# Nanobody mutations at the interface with RaiA

Target, the ribosome-associated translation inhibitor RaiA from Flavobacteriaceae (possibly a single domain): MEAIFEFVQLDKSENLESFTQKKLNKLENKYNWIVRANVFFKRDENQKPDGYICEIKLSVPGPEIFAQSNENSFEAAIAQTVSDLERQCSKRKAKMTSH

Starting nanobody: EVQLVESGGGLVQPGGSLRLSCAASGSISNIRFKAWYRQAPGKGRELVAGILLRGSTHYADSVKGRFTISRDNAKNTLYLQMNSLRPEDTAVYYCAFGEKGIPDEDDFKYWGQGTLVTVSS

The two are predicted to dock like this:
């Protein structure tokens, strides 16, 4: 799946991009109607030990699907955000097939 | 415990404007998503606009360019500026606060009682 990454006031991290991309590709394998993902990373140092923020917006048929997580590492925020996206994708798929 | 009270609804002509307010009381430190939902008669609730923890905004396609969500953290207040109102915007508007950063109404813990907006010629 095409993913567009933005590091808000952060240095780009190929490791975080690769970690996120793998999870998004796995999500697309289950939900092949996902068009694109926009991924944001932000650090809020005022929220220690948390403040590692991941936000992902999915371009999909119908209303946009999005999730944001604030955790104690970027990897934890990515995992939680993708888990929240999958739950929403599952509900959307059920609506698409319940006619 | 959080309580939400909406205000600013009313009757307005097509093309008019209204500003909705949502006053929050209680501790909101765990709130990750603040949103406006609406429910037209005989229909389900739908997300109108939301603002995430760090200020990212999301709008339903039907309201993009006409509605603006904003917040005042010092006053614990959420706003919805509604411009270029149309008859199809007629609904009860609900303020909702969620502890997750997702637009799923099943995950919202706190809801206001609603404020009626009627757009009628």
């Amino acid at each position: 799946m095409e993913a567009i990454f933005e590091f808000v006031q952060l240095d780009k991290s190929e490791n975080l991009e690769s970690f996120t991309q793998k999870k998004l590709n796995k999500l697309e394998n289950k939900y092949n109607w996902i068009v694109r993902a926009n991924v944001f990373f932000k650090r809020d140092e005022n929220q220690k030990p948390d403040g590692y923020i991941c936000e992902i917006k999915l371009s999909v048929p119908g209303p946009e699907i999005f999730a944001q997580s604030n955790e104690n590492s970027f990897e934890a925020a990515i995992a939680q955000t993708v888990s929240d996206l999958e739950r929403q994708c599952s509900k959307r798929k059920a609506k698409m097939t319940s006619h | 415990e959080v309580q939400l009270v909406e205000s600013g609804g009313g009757l307005v002509q097509p093309g008019g404007s209204l500003r909705l307010s949502c006053a929050a009381s209680g501790s909101i430190s765990n709130i990750r998503f603040k949103a406006w939902y609406r429910q037209a008669p005989g229909k389900g609730r739908e997300l109108v606009a939301g603002i995430l923890l760090r200020g990212s905004t999301h709008y339903a396609d039907s309201v993009k360019g006409r509605f603006t969500i904003s917040r005042d953290n010092a006053k614990n207040t959420l706003y919805l500026q509604m411009n270029s109102l149309r008859p199809e915007d007629t609904a009860v508007y609900y303020c909702a606060f969620g502890e997750k950063g997702i637009p799923d109404e099943d995950d919202f813990k706190y809801w206001g009682q609603g404020t009626l907006v009627t757009v009628s010629s």

The site spanned a strand surface on the target, including Lys42, Glu55, Phe66 and Gln68, and a helical face bearing Asp84, Arg87, Gln88 and Lys91. Residues were numbered sequentially along each chain, not by an antibody scheme. All structures and binding changes came from computation rather than laboratory measurement. Each round mutated the baseline, the best design up to that point.

## CDR2 and the strand surface

In round 1, L52I + R54D improved predicted affinity over the starting design and became the baseline. Arg54 had only grazed target Lys42 and Gln68, whereas Asp54 formed a salt bridge with the lysine and a hydrogen bond with the glutamine. Ile52 kept leucine's contact with target Gln68 but left Glu55 and Phe66. Charge complementarity plausibly drove the gain, although neither mutation was tested alone.

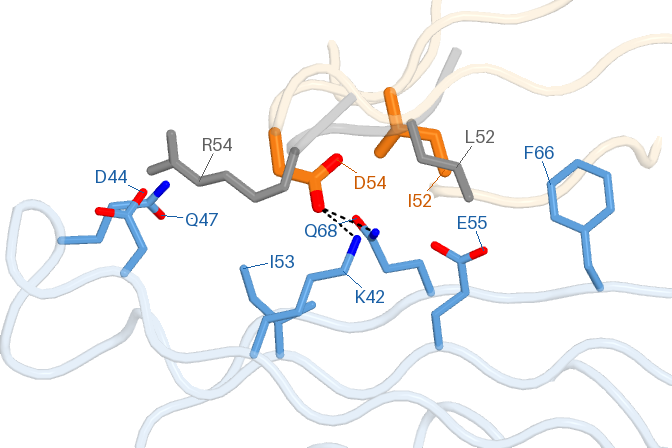
L52I + R54D near target Lys42, Glu55, Phe66 and Gln68, with old side chains in gray, new ones in orange and target residues in blue. The close-ups each come from a single predicted structure, whose polar contacts are dashed; the description keeps to bonds found in a majority of the models.

## Contacts around Asp84 and Phe66

As a result of I102T in round 2, predicted affinity rose, and the mutation was kept. Both side chains at this CDR3 position rested against target Ala67 and Asp84, so the contacts did not explain the gain. A smaller, polar residue may sit more comfortably beside a carboxylate.

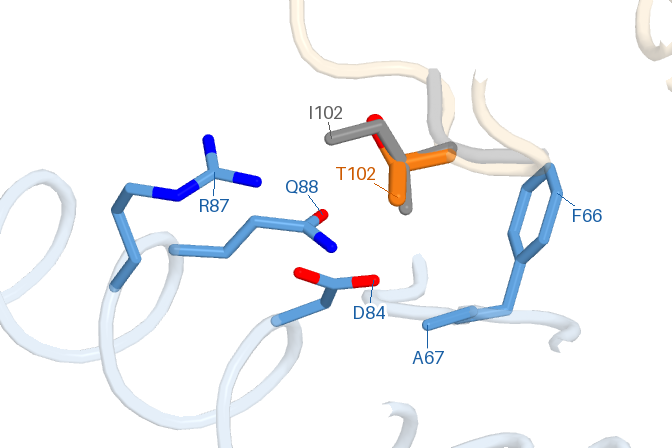
I102T beside target Ala67 and Asp84.

The F33L variant of round 3 was predicted to bind worse and was dropped. Phe33 in CDR1 had packed against target Phe66, while leucine made no stable contact with the target. New contacts elsewhere apparently could not replace the aromatic pairing.

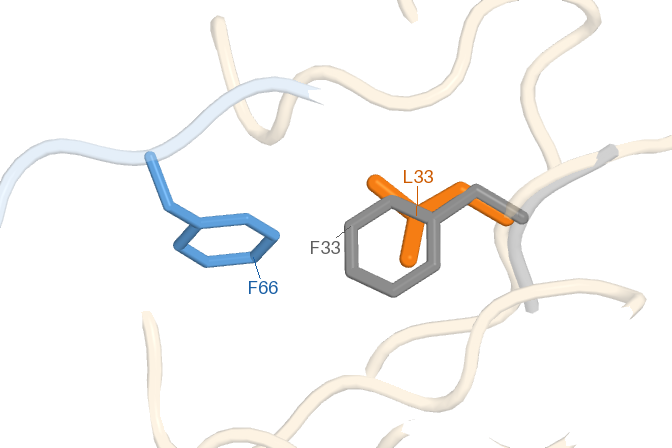
F33L opposite target Phe66.

## CDR2 and neighboring loops

Under D54I + H58F in round 4, modelled binding was far worse, and the baseline stood. Ile54 lay against target Lys42 and Ile53 but could form neither the salt bridge nor the hydrogen bond to Gln68. Phe58 touched target Lys57 and Phe66 much as histidine had, making position 54 the likelier cause.

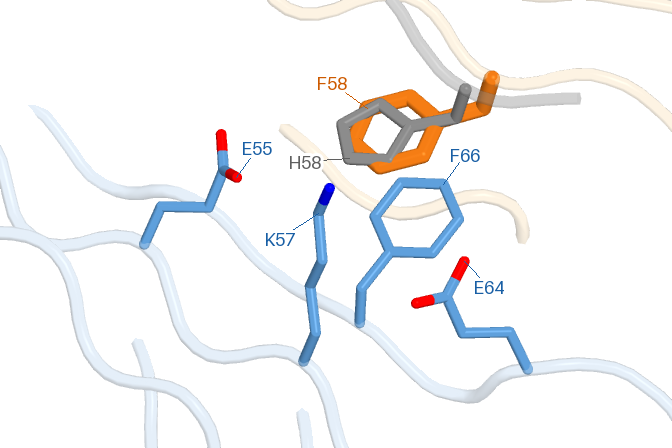
H58F near target Lys57 and Phe66.

Round 5 introduced L53R + F108M, an improvement in predicted affinity that became the baseline. Leu53 in CDR2 had only brushed target Gln47, and neither Arg53 nor either residue at CDR3 position 108 engaged the target consistently. Binder Ser56 regained a hydrogen bond to target Glu55, lost in round 1. The benefit may have been indirect and could not be assigned to either mutation.

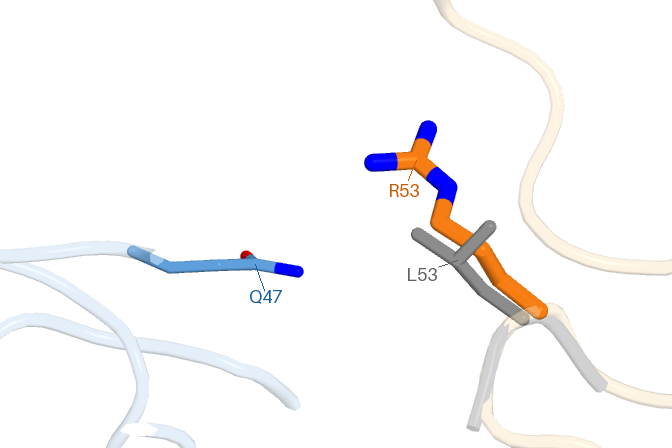
L53R near target Gln47.

With R32K in round 6, predicted affinity was neither appreciably gained nor lost, so arginine stayed. Arg32 in CDR1 had skimmed target Gln68, Ser69 and Asn70, and lysine made no lasting contact. Those glancing interactions probably contributed little.

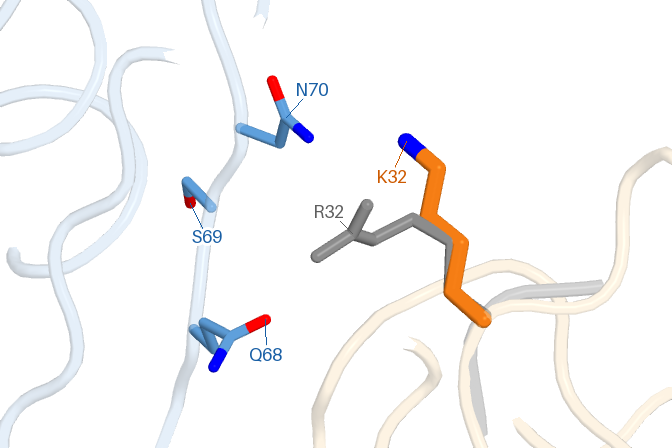
R32K near target Gln68, Ser69 and Asn70.

## CDR3 between strand and helix

The P103K variant of round 7 was expected to bind far worse and was rejected. Lysine preserved proline's contact with target Phe66 and hydrogen-bonded to the backbone of Glu64, but brought positive charge close to target Arg92. Repulsion may have compounded the loss of proline's ring, which restrains the loop backbone.

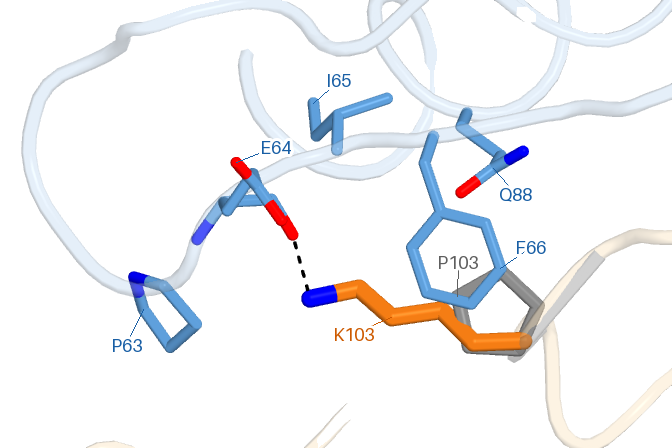
P103K near target Glu64 and Phe66.

Under T102W in round 8, computed binding was much weaker, and threonine was retained. Tryptophan reached beyond target Ala67 and Asp84 to Arg87 and Gln88, while binder Lys100 lost its salt bridge to Asp84. Given the earlier advantage of threonine over isoleucine, this space appeared ill suited to hydrophobic bulk.

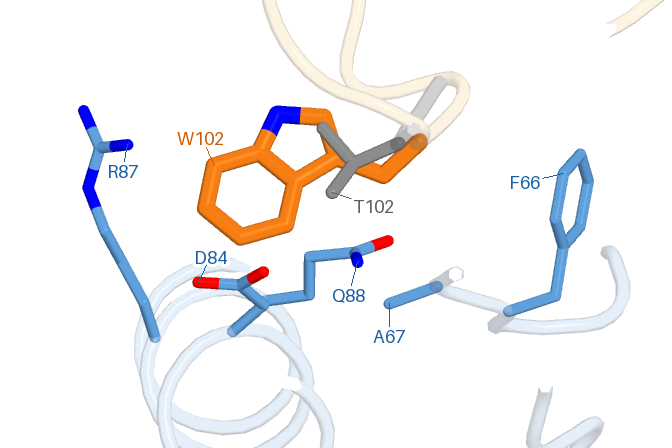
T102W among target Ala67, Asp84, Arg87 and Gln88.

In round 9, P103L produced a steep decline in predicted affinity and was discarded. Leucine still touched target Phe66, but framework Leu47 no longer did, and binder Ser56 and His58 lost hydrogen bonds to target Glu55. Since leucine is uncharged, the result suggested that proline's shape or rigidity mattered.

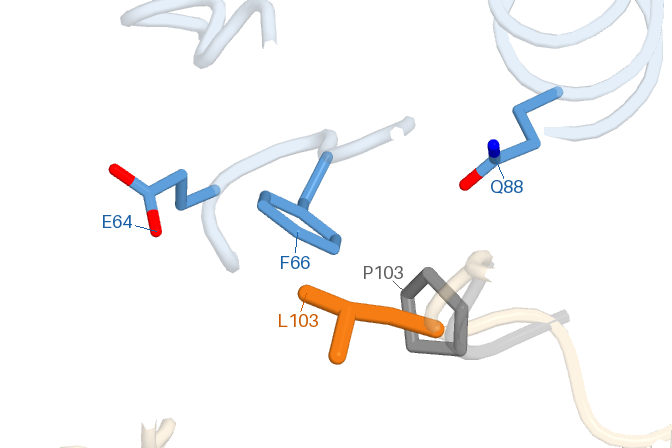
P103L beside target Phe66.

## The charged contacts

As a result of D54N + D106G in round 10, much of the predicted affinity was lost, and the baseline was unchanged. Asn54 kept the hydrogen bond to target Gln68 but not the salt bridge to Lys42. In CDR3, Gly106 gave up aspartate's salt bridge to target Lys91. Either lost charge pair, or glycine's flexibility, could have been responsible.

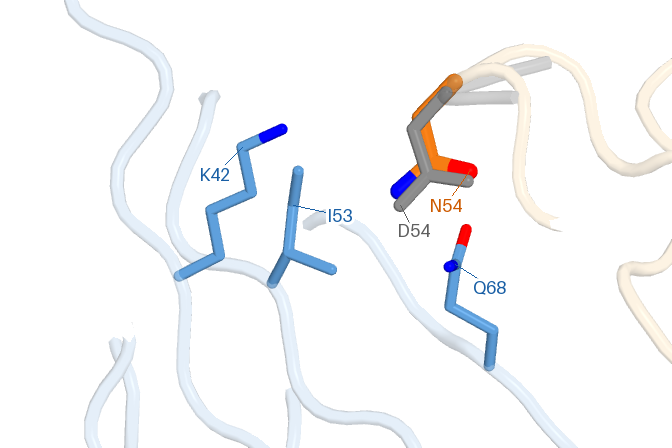
D54N near target Lys42, Ile53 and Gln68.

The D104N + D107E variant of round 11 was modelled as binding far worse and was set aside. Asp104 had formed salt bridges with target Arg87 and Lys91, whereas asparagine only packed against Gln88. Glu107 preserved its predecessor's bridge to Arg87, and binder Thr102 shifted from target Ala67 and Asp84 to Gln88. Neutralizing position 104 seemed the more probable cause, though it was not isolated.

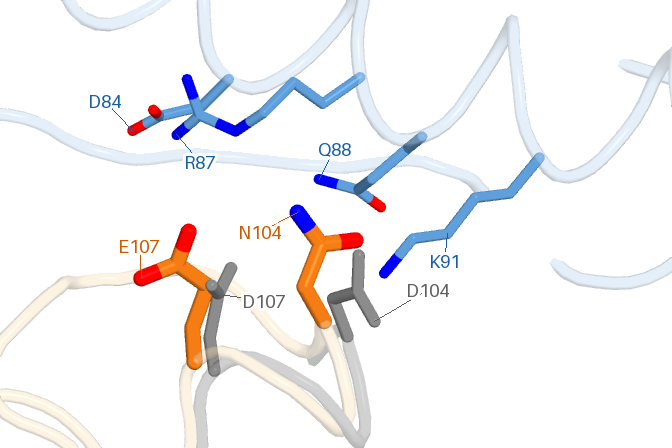
D104N + D107E facing target Arg87, Gln88 and Lys91.

## The surface around Phe66 and Gln68

Under F33Y in round 12, predicted binding was far poorer, so phenylalanine remained. Tyrosine still met target Phe66, but binder Leu47 lost contact with that ring, and binder Ser56 and Lys100 lost polar links to target Glu55 and Asp84. The added hydroxyl may have been hard to accommodate in a close-fitting hydrophobic cluster.

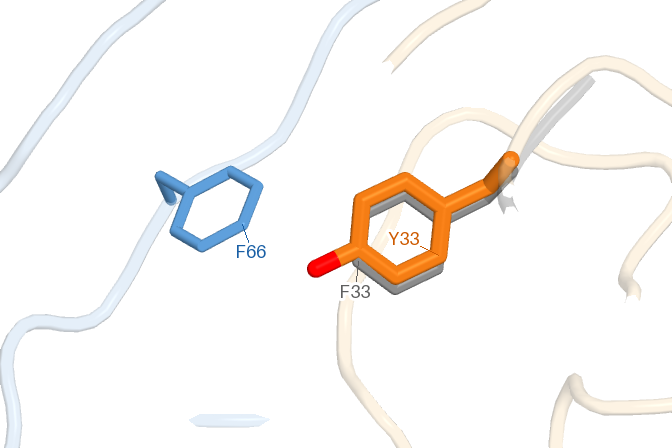
F33Y against target Phe66.

Round 13 tested I52F, which improved predicted affinity and became the baseline. Isoleucine had packed only against target Gln68, while phenylalanine also covered Glu55, Phe66 and Ala67. The broad ring probably fitted the strand surface better, outweighing the lost contacts of binder Lys100 with target Asp84 and binder Thr102 with target Ala67.

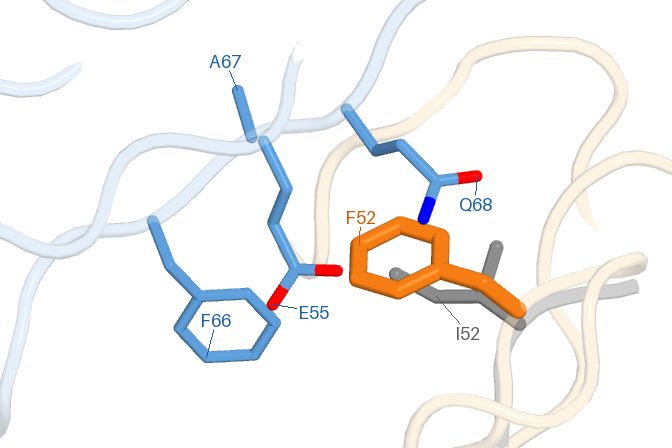
I52F over target Glu55, Phe66, Ala67 and Gln68.

As a result of R32T + D54W in round 14, predicted affinity fell sharply, and neither mutation was kept. Position 32 remained peripheral. Trp54 spread over target Val8, Lys42, Ile53 and Gln68 and hydrogen-bonded to Glu55, but lacked aspartate's salt bridge to Lys42 and hydrogen bond to Gln68. As in round 4, added packing apparently did not substitute for the charge pair.

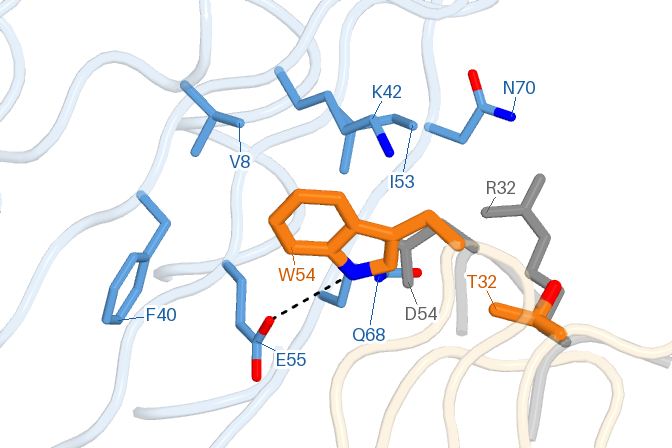
R32T + D54W near target Val8, Lys42, Ile53, Glu55 and Gln68.

The F52S variant of round 15 was predicted to bind far worse and was not adopted. Serine made only marginal contact with target Glu55 and Gln68 and no longer reached Phe66 or Ala67. Binder Leu47 also separated from Phe66. This supported the view that position 52 needed enough nonpolar surface to cover the strands.

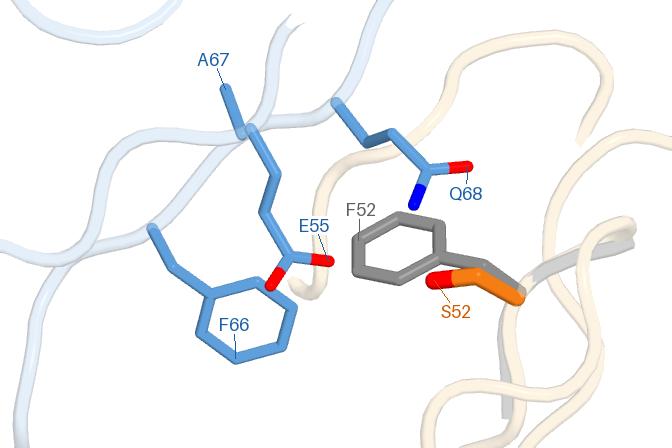
F52S near target Glu55, Phe66, Ala67 and Gln68.

Under P103Y in round 16, computed binding was much worse, and proline was retained. Tyrosine touched target Phe66 and added a hydrogen bond to Glu64, but binder Phe33 and Leu47 both lost their packing on Phe66. Charged, aliphatic and aromatic replacements had all fared poorly, consistent with a need for proline's compact, rigid ring.

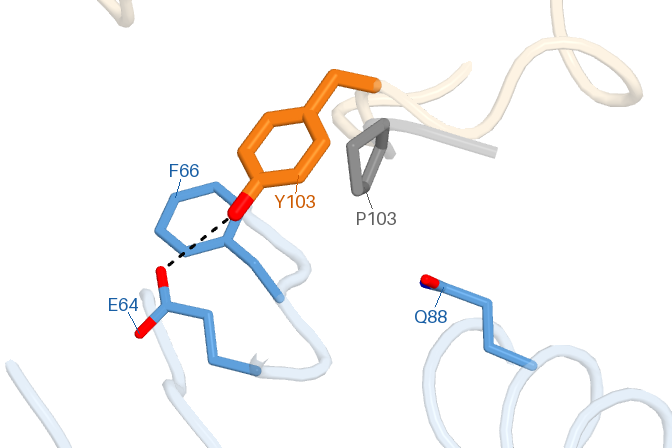
P103Y near target Glu64 and Phe66.

## The resulting interface

The best design came from round 13 and differed from the start by L52F + L53R + R54D + I102T + F108M. It had a confidently modelled interface and was predicted to bind far better than the starting nanobody.

Final sequence: EVQLVESGGGLVQPGGSLRLSCAASGSISNIRFKAWYRQAPGKGRELVAGIFRDGSTHYADSVKGRFTISRDNAKNTLYLQMNSLRPEDTAVYYCAFGEKGTPDEDDMKYWGQGTLVTVSS

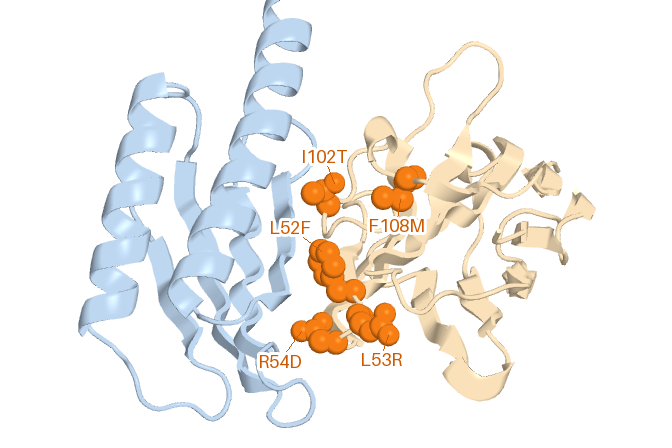
The final complex, with the target in pale blue, the binder in pale orange and side chains that differ from the start as orange spheres.

The predictions favored a close-fitting cluster around target Phe66, built from binder Phe33, Leu47, Phe52, His58 and Pro103, beside a backbone hydrogen bond from binder Gly101 to target Gln68. Among the residues tried, phenylalanine did best at 33 and 52, proline at 103 and the small, polar threonine at 102.

Around that cluster, they favored acidic binder residues facing basic target ones: Asp54 at Lys42, and Asp104, Asp106 and Asp107 along Arg87 and Lys91. This evidence was less direct, because it came from paired mutations and the charge at 107 was never removed. The changes to avoid, on these predictions, were neutralizing Asp54, Asp104 or Asp106, shrinking Phe52, altering Phe33, replacing Pro103 and adding bulk at 102, even where the new side chain touched more of the target.